The target is acyl carrier protein from Eubacteriales.

Target sequence: MKTKERVYAILRELGHTEALREEDGLQSDLGLDSLLMVTLLVELEEALQIELDESDMNPFALATVGDVVRLAEKYGGDGNE

Starting antibody Fv, with heavy (HC) and light (LC) chains each numbered sequentially: VH: QVQLVQSGAEVKKPGSSVKVSCKASGGNIFFMTISWVRQAPGQGLEWMGWIIAILDSANYAQKFQGRVIITADESSNTAYMELNSLKSEDTAVYYCAKARLSADLRALRLRLGPLSIWGQGTMVTVSS VL: DIVLTQTPLSLPVSLGDQASISCRSSQSLLDSDGKTYLHWYLQKPGQSPKLLIYKVSNRASGVPDRFSGSGSGTDFTLKISRVEAEDLGVYFCSQTDESDTVTFGAGTKLELK

This is the structural model for those sequences.
């Protein structure tokens, strides 16, 4: 499964929605609270089998669906991470 | 890389309290989950509780409920464990450790995972 | 309350031996999320514990591949394929239950014959 598809699957579960656009707000549009924002980062690490750098461990630095995709692609590239 | 550095050894009298500090470097304590574990001389490991600082959520082992307070302070990048009403059986090395979390998406909850990074330990001796 | 029973409590070895340590839980550790939160730590003399294996079989960063974990349900095993001097110390299994309560086994001391 490709990195973007994995991110969308996670976000659909957390936001209880099938319709996602890159510009959708994680908190404002998907309704993720502090618990779910932390859960998002934890699930990204587990689903993608990565360890986020401490500089990336701030869940509130992520504003949109697109931000999550970009973060995941930073680590989920073809063995670059 | 994350490191946890604990406060120095303490000698306490029965009935008093101790507050052990655990300072993080290489990361922000606010985004960490910190667990506290103790080890009496020659004994095994005993879990005391944990805190997820960003959620202001702490959980304590039943044995220590009402005697232990676990806190975190983002401004000093330090977690604390306070143990009250000390007894001689509280003589132990006290460790802080950073936990990894796991997620359960279907239940929309976090799970406590392994203790991946440990502080050096703080000896607390309780004697009259 | 989940109890973890480690066997043996003391395991004398020669360097180069294979070693196997058992951890048995009082109830299944297969959680409702399909995961098993069973971990292994090594505590060398005078040191803090260090994570070796998490969630049954995953090696922590920097842990040599001579360490492996296996098991399911109530029975778990840590194996060391070729014991080295740096492997000596006390091994603890640990679990986190669905209430996020942590327990440890009593430890297995790996020591020279």
């Amino acid at each position: 499964m490709k990195t973007k598809e994995r991110v969308y699957a996670i976000l659909r579960e957390l936001g209880h929605t099938e319709a996602l656009r890159e510009e959708d707000g994680l908190q404002s549009d998907l309704g993720l609270d502090s618990l779910l924002m932390v859960t998002l980062l934890v699930e990204l690490e587990e689903a993608l089998q990565i360890e986020l750098d401490e500089s990336d461990m701030n869940p509130f630095a992520l504003a949109t669906v697109g931000d999550v995709v970009r973060l995941a692609e930073k680590y989920g590239g073809d063995g670059n991470e | 890389q994350v490191q946890l550095v604990q406060s120095g050894a303490e000698v306490k009298k029965p009935g008093s309290s101790v507050k052990v500090s655990c300072k993080a470097s290489g990361g922000n304590i606010f985004f960490m989950t910190i667990s506290w574990v103790r080890q009496a001389p020659g004994q095994g490991l005993e879990w005391m509780g944990w805190i997820i600082a960003i959620l202001d959520s702490a959980n304590y082992a039943q044995k220590f409920q009402g005697r232990v307070i676990i806190t975190a302070d983002e401004s000093s990048n330090t977690a604390y464990m306070e143990l009250n009403s000390l007894k001689s059986e509280d003589t132990a090395v006290y460790y802080c450790a950073k936990a990894r979390l796991s997620a359960d998406l279907r239940a929309l909850r976090l799970r406590l995972g392994p203790l991946s990074i440990w502080g050096q330990g703080t000896m607390v001796t309780v004697s009259s | 309350d989940i109890v973890l029973t480690q066997t043996p409590l003391s395991l004398p070895v020669s360097l180069g031996d294979q070693a196997s340590i058992s951890c048995r839980s009082s109830q299944s550790l297969l959680d409702s999320d399909g995961k098993t939160y069973l971990h292994w730590y090594l505590q060398k003399p005078g040191q803090s514990p260090k994570l070796l294996i998490y969630k049954v079989s995953n090696r922590a960063s920097g842990v040599p591949d001579r360490f492996s974990g296996s098991g399911s349900g109530t029975d778990f095993t840590l194996k060391i394929s070729r014991v080295e001097a740096e492997d000596l110390g006390v091994y603890f299994c640990s679990q986190t239950d669905e209430s996020d309560t942590v327990t440890f086994g009593a430890g297995t001391k790996l020591e020279l014959k």

All structures here are predicted, and every outcome is computed from them rather than measured.

The first mutant, HC p.Leu101Trp/p.Ser102Gln, underperforms the starting design in silico. In CDR-H3, the tryptophan extends the leucine's contact with target Val42 to Val38 and Met57, but the glutamine loses the serine's hydrogen bond to target Glu46. HC Phe31 and Ile54 also give up contacts, which suggests that the larger ring competes with its neighbours for the same surface.

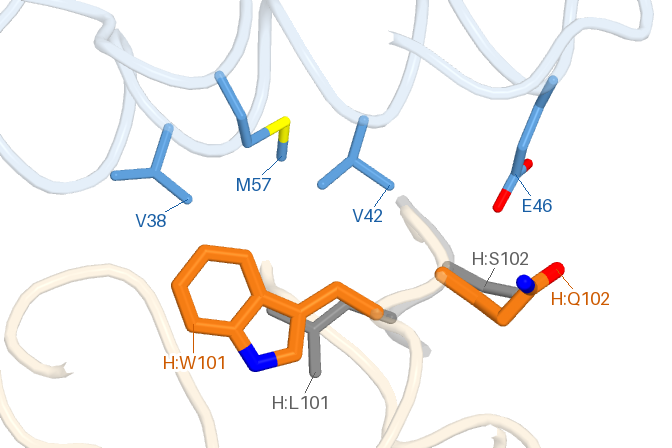
HC p.Leu101Trp/p.Ser102Gln with target Val38, Val42, Glu46 and Met57, showing old side chains in gray, new ones in orange and target residues in blue. Only one of the repeated predictions is pictured each time, with dashes for its possible hydrogen bonds; the description keeps to bonds found in a majority of the models.

HC p.Gly26Thr/p.Leu105Val is predicted to be tolerated, finishing about level with the start, which is kept. HC residue 26, in CDR-H1, only grazes target Glu54 either way. The shorter valine in CDR-H3 no longer reaches target Ile10 but retains Glu13, Leu14 and Glu43, apparently enough to hold this helical patch.

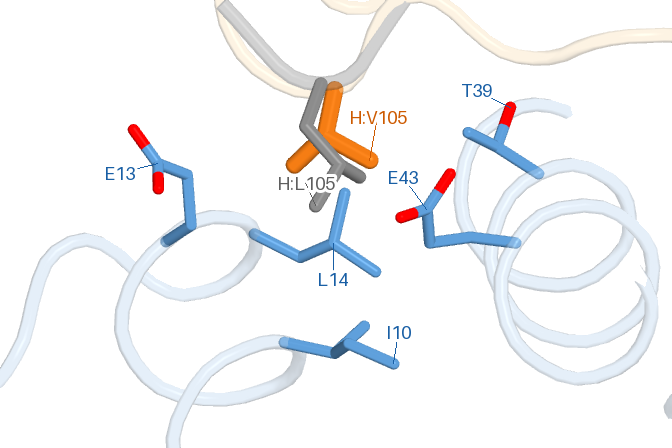
HC p.Leu105Val with target Ile10, Glu13, Leu14 and Glu43.

HC p.Leu101Gly/p.Leu108His comes out behind in the prediction. Where HC Leu108 met only target Leu36, histidine adds contact with Leu14 and hydrogen bonds to His16 and the Glu13 backbone. Glycine, however, all but abandons target Val42, and HC Ala103 loses both that residue and its backbone hydrogen bond to Glu46. A loosened CDR-H3 may outweigh the new polar contacts.

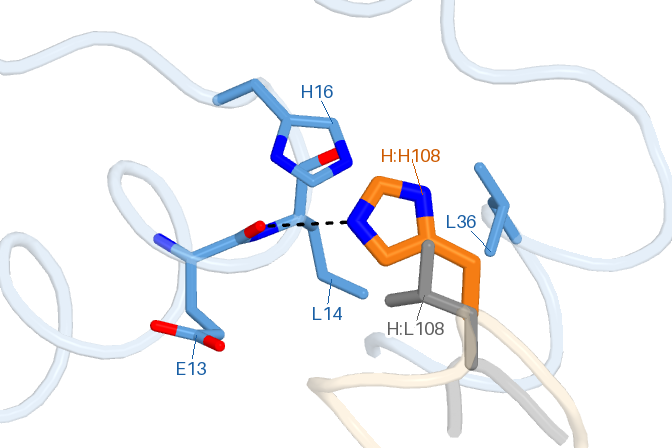
HC p.Leu108His with target Glu13, Leu14, His16 and Leu36.

With HC p.Gly27Ser/p.Leu101Trp, the design again underperforms in silico. The CDR-H1 serine only brushes the target, and tryptophan lies against target Val42 as leucine did. Despite some gains elsewhere, HC Phe31 leaves target Met57 and HC Ile54 leaves Val38 and Pro59. The same losses accompanied the earlier tryptophan, strengthening the inference that it is too bulky here.

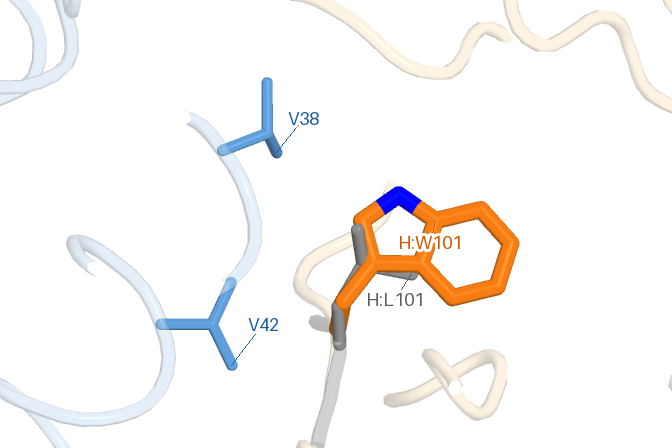
HC p.Leu101Trp with target Val38 and Val42.

HC p.Leu101Val/p.Leu105Lys is predicted to be severely damaging. The complex cannot be modelled with confidence, so any explanation is tentative. The mutant shortens the side chain facing target Val42 and places a charge where leucine covered target Ile10 and Leu14, which may be costly even with glutamates nearby.

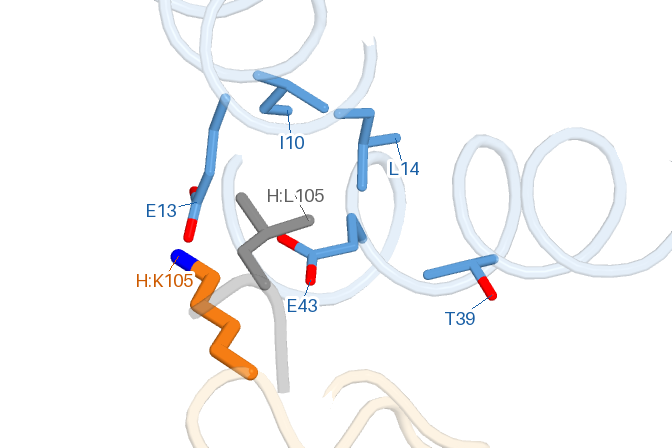
HC p.Leu105Lys with target Ile10, Glu13, Leu14 and Glu43.

HC p.Ala103Arg/p.Leu105Tyr falls behind the start in the prediction. This mutant also lacks a reliable placement on the target. HC Ala103 originally sits against target Val42 and Glu43, its backbone bonded to Glu46, so there may be little room for arginine. The larger tyrosine could equally be responsible.

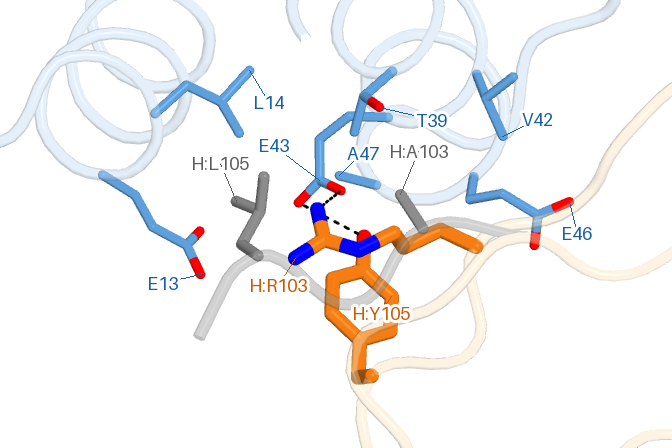
HC p.Ala103Arg/p.Leu105Tyr with target Glu13, Leu14, Val42, Glu43 and Glu46.

HC p.Phe31Ser/p.Arg100Ser underperforms in silico. The CDR-H1 phenylalanine spans target Met57, Asn58 and Pro59, whereas serine reaches only Met57. In CDR-H3, the salt bridge from HC Arg100 to target Glu51 disappears. Either loss could account for the result, and the starting design remains the best design so far.

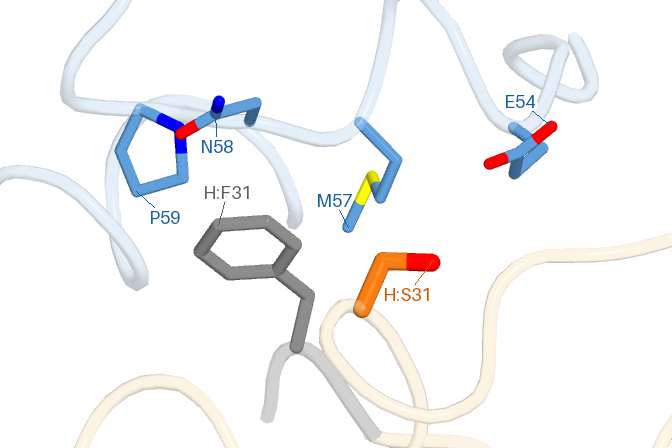
HC p.Phe31Ser with target Met57, Asn58 and Pro59.

HC p.Asn28Asp/p.Leu108Gln outperforms the start in silico and becomes the best design so far. The glutamine keeps the leucine's contact with target Leu36, adds Leu14, and hydrogen-bonds to His16 and the backbone of Glu13 and Leu14. An amide on a flexible stem suits this mix of polar groups and nonpolar surface. HC residue 28 has no lasting target contact before or after, so glutamine is the likelier contributor, though it is not tested alone.

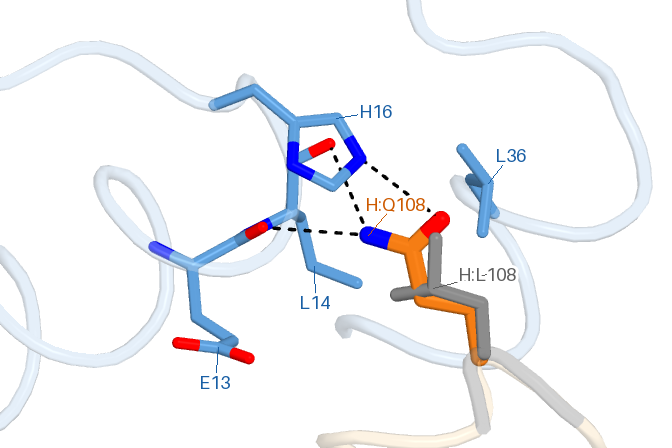
HC p.Leu108Gln with target Glu13, Leu14, His16 and Leu36.

On this new background, HC p.Thr33Val/p.Leu105Ile is predicted to be damaging. HC residue 33, in CDR-H1, stays clear of the target in both forms, while isoleucine keeps target Glu13, Leu14 and Glu43 but misses Ile10. In CDR-H2, HC Ile54 loses target Pro59 and HC Leu55 loses Ser34, hinting at an indirect shift of that loop.

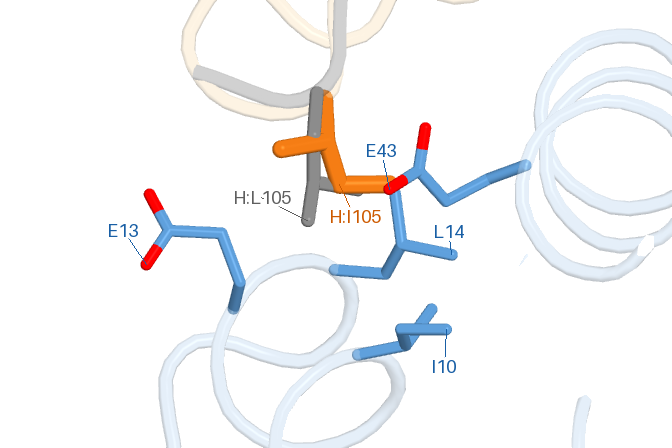
HC p.Leu105Ile with target Ile10, Glu13, Leu14 and Glu43.

The prediction puts HC p.Leu55Ile/p.Gln108Phe behind the best design so far. Isoleucine retains target Leu35 but lets go of Ser34. Phenylalanine rests against target Leu14 and His16, yet its ring cannot replace the glutamine's hydrogen bonds, and the Leu36 contact goes too. Nonpolar bulk seems a poor exchange at this site, although the CDR-H2 change may share the cost.

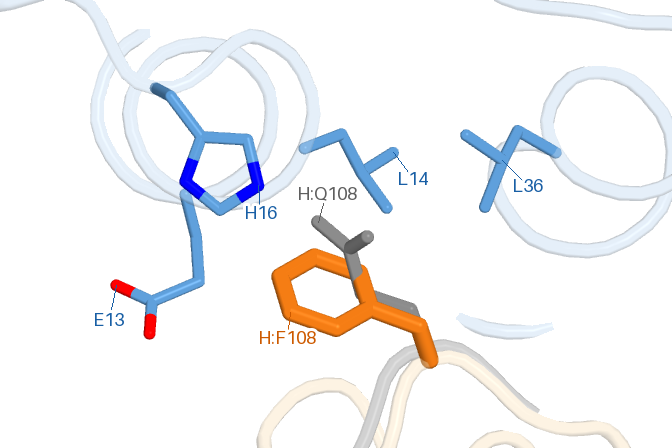
HC p.Gln108Phe with target Glu13, Leu14, His16 and Leu36.

HC p.Arg100Lys/p.Leu105Ile comes out ahead in the prediction, and both changes are carried forward. HC Arg100 is by now only marginally in touch with target Glu51, as is the lysine replacing it. Isoleucine again holds target Glu13, Leu14 and Glu43 without Ile10. These contacts do not explain the gain, but the opposite outcomes with this isoleucine suggest that its partner change matters.

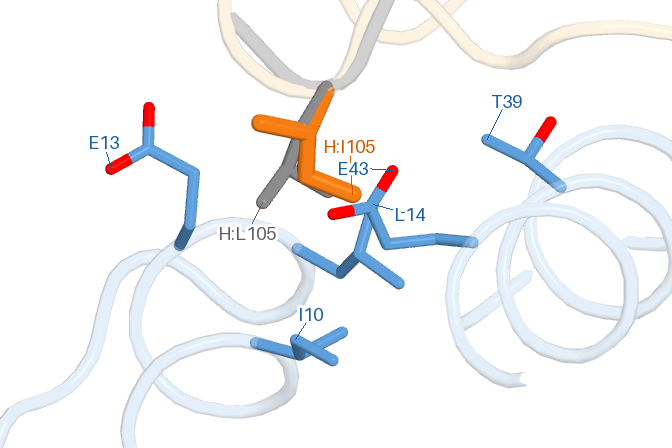
HC p.Leu105Ile with target Ile10, Glu13, Leu14, Thr39 and Glu43.

HC p.Gly27Tyr/p.Phe31Asn underperforms the updated design in silico. Tyrosine settles against target Glu54 and Met57, where glycine offered almost nothing. Asparagine, like the earlier serine at HC position 31, keeps Met57 but loses Asn58 and Pro59. A ring elsewhere in CDR-H1 apparently does not make up for the phenylalanine.

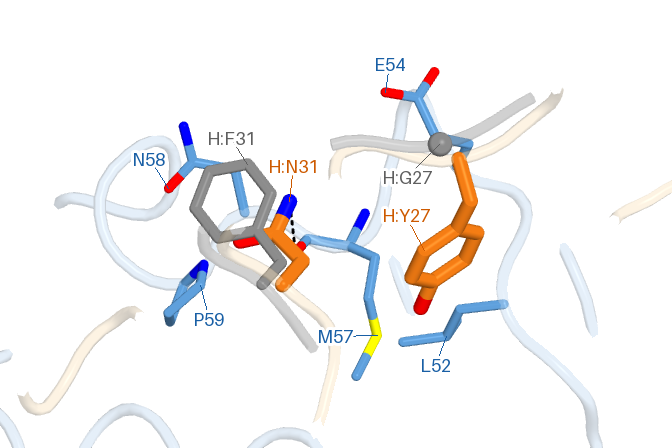
HC p.Gly27Tyr/p.Phe31Asn with target Glu54, Met57, Asn58 and Pro59.

HC p.Leu115Met/LC p.Thr96Ser is predicted to be advantageous and becomes the best design so far. Neither position, in CDR-H3 and CDR-L3 respectively, engages the target steadily before or after. The gains appear in CDR-H1, where the HC Asp28 backbone now hydrogen-bonds to target Glu54 and HC Phe31 also reaches that residue. The effect is presumably indirect, perhaps through loop positioning, and cannot be assigned to either change.

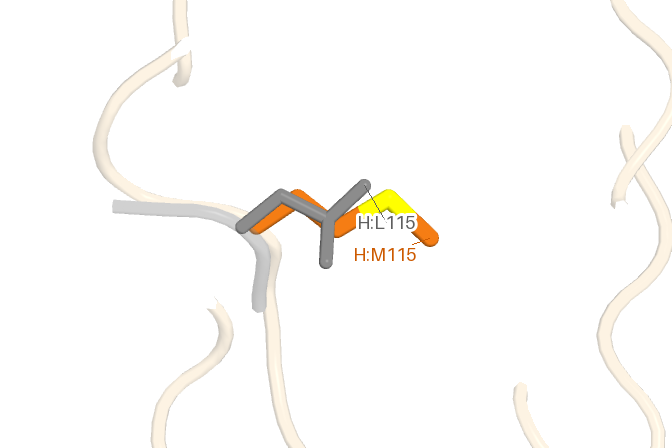
HC p.Leu115Met, with no target residue close enough to be drawn.

HC p.Asp28Tyr/p.Ser102Asp comes out far behind in the prediction. Tyrosine loses the backbone hydrogen bond to target Glu54 and scarcely meets it. Aspartate replaces the serine's hydrogen bond to target Glu46 with a nearby like charge, and the HC Ala103 bond to Glu46 also breaks. Repulsion probably compounds the loss in CDR-H1.

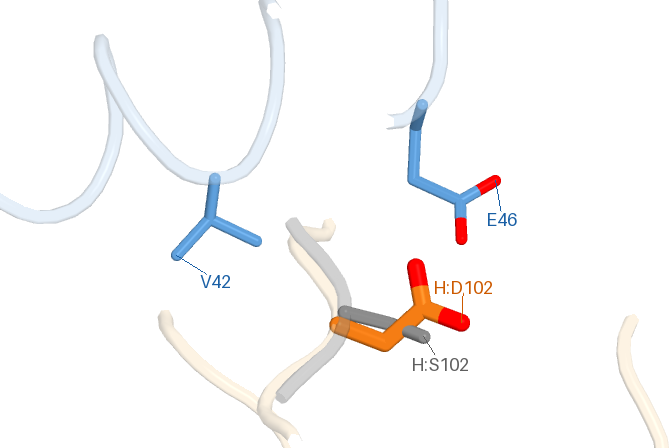
HC p.Ser102Asp with target Val42 and Glu46.

HC p.Gly27Asp/p.Arg109His is predicted to be damaging. The aspartate brings a negative charge close to target Glu54. In CDR-H3, histidine only skims target Thr39, as arginine did, while HC Gln108 trades some contact with His16 for Leu14. Charge repulsion is a plausible cause, as is removing a positive charge that faces an acidic protein.

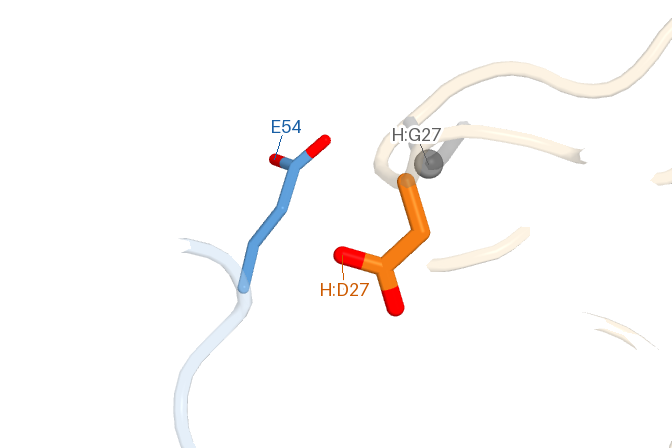
HC p.Gly27Asp with target Glu54.

HC p.Phe31Trp/p.Arg109Ser also underperforms in silico. Tryptophan keeps target Met57 and Asn58 and exchanges Glu54 for Pro59, while HC residue 109 remains at the fringe of target Thr39. The contacts give no clear reason for the decline. The larger ring may fit less well, or the arginine may contribute without close contact.

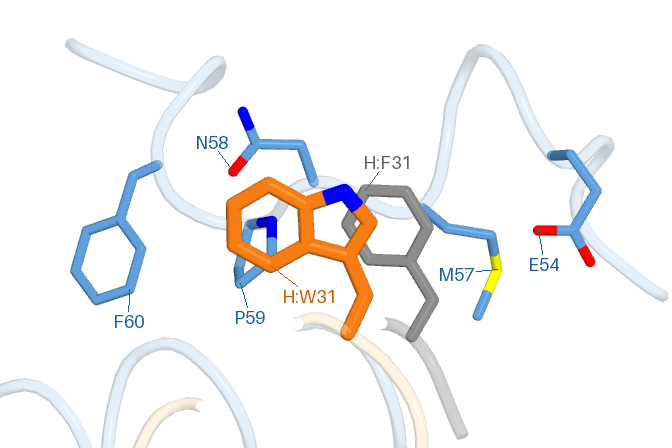
HC p.Phe31Trp with target Glu54, Met57, Asn58 and Pro59.

For HC p.Leu55Gln/p.Gln108Ala, the predicted damage is large. HC Leu55 covers target Ser34, Leu35 and Val38 in the best design so far, but the polar glutamine keeps only Leu35. Alanine is too short to bond with target Glu13, Leu14 or His16 and hardly reaches Leu36. The HC Asp28 bond to target Glu54 is lost as well, so the decline probably reflects several weakened sites.

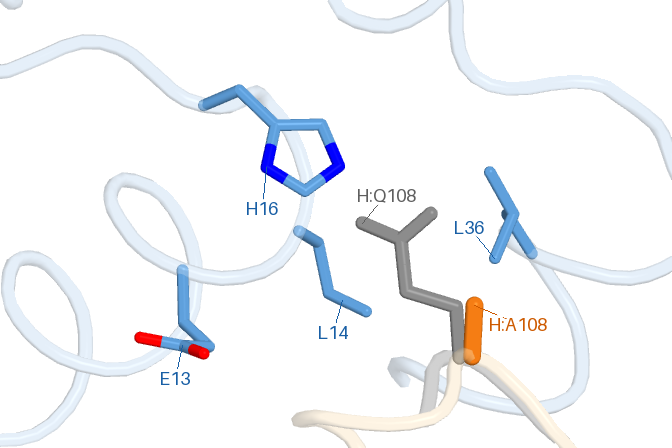
HC p.Gln108Ala with target Glu13, Leu14, His16 and Leu36.

HC p.Phe31Ser/p.Leu55Tyr underperforms by a wide margin in silico. Serine loses target Asn58 and keeps only glancing contact with Glu54 and Met57, and the HC Asp28 hydrogen bond disappears. Tyrosine, despite its size, touches only target Leu35. Every replacement tried at HC position 55 narrows its contacts in this way, suggesting that leucine's shape matters.

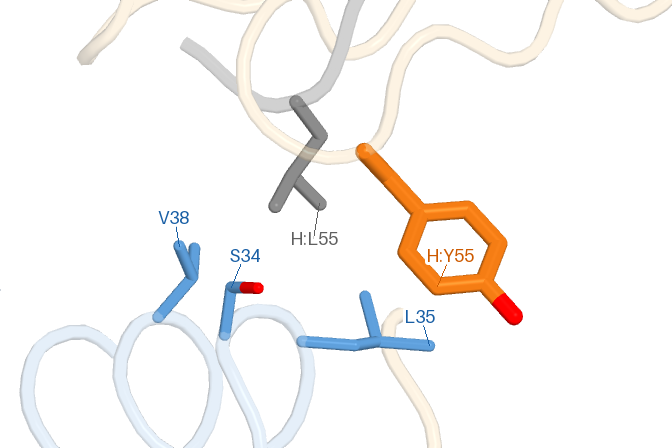
HC p.Leu55Tyr with target Ser34, Leu35 and Val38.

The best design overall carries HC p.Asn28Asp/p.Arg100Lys/p.Leu105Ile/p.Leu108Gln/p.Leu115Met and LC p.Thr96Ser. It comes out far ahead of the start in the prediction, with an interface modelled at moderate confidence.

Final sequence: VH: QVQLVQSGAEVKKPGSSVKVSCKASGGDIFFMTISWVRQAPGQGLEWMGWIIAILDSANYAQKFQGRVIITADESSNTAYMELNSLKSEDTAVYYCAKAKLSADIRAQRLRLGPMSIWGQGTMVTVSS VL: DIVLTQTPLSLPVSLGDQASISCRSSQSLLDSDGKTYLHWYLQKPGQSPKLLIYKVSNRASGVPDRFSGSGSGTDFTLKISRVEAEDLGVYFCSQSDESDTVTFGAGTKLELK

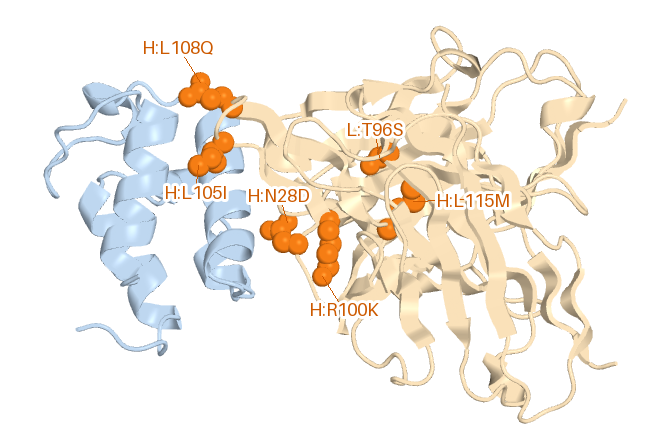
The final complex, with the target in pale blue, the binder in pale orange and side chains that differ from the start as orange spheres.

The predictions favor medium-sized aliphatic side chains across the target's helices: HC Leu101 on Val42, HC Leu110 along Leu35, Val38, Thr39 and Val42, and HC Leu55 on Ser34, Leu35 and Val38. HC position 105 accepts leucine, isoleucine or apparently valine beside target Glu13, Leu14 and Glu43, and its isoleucine also reaches Ile10 in the final model. HC Phe31 suits target Glu54, Met57 and Asn58, with HC Ile54 covering Pro59 and Phe60.

The modelled interface also favors well-placed polar partners. Glutamine at HC position 108 bonds to target His16 and the Glu13 and Leu14 backbone, and the HC Asp28 backbone bonds to Glu54. Target Glu46 is held by the small HC Ser102, the HC Ala103 backbone, and salt bridges from LC Lys35 and Lys55.

Because changes were tested in pairs, individual preferences remain inferences. The predictions argue against new acidic side chains close to target Glu46 or Glu54, and against tryptophan or very small residues at HC position 101. They also disfavor a large side chain at HC 103, lysine or tyrosine at HC 105, small polar residues at HC 31, replacing HC Leu55, and giving up the hydrogen bonds at HC 108.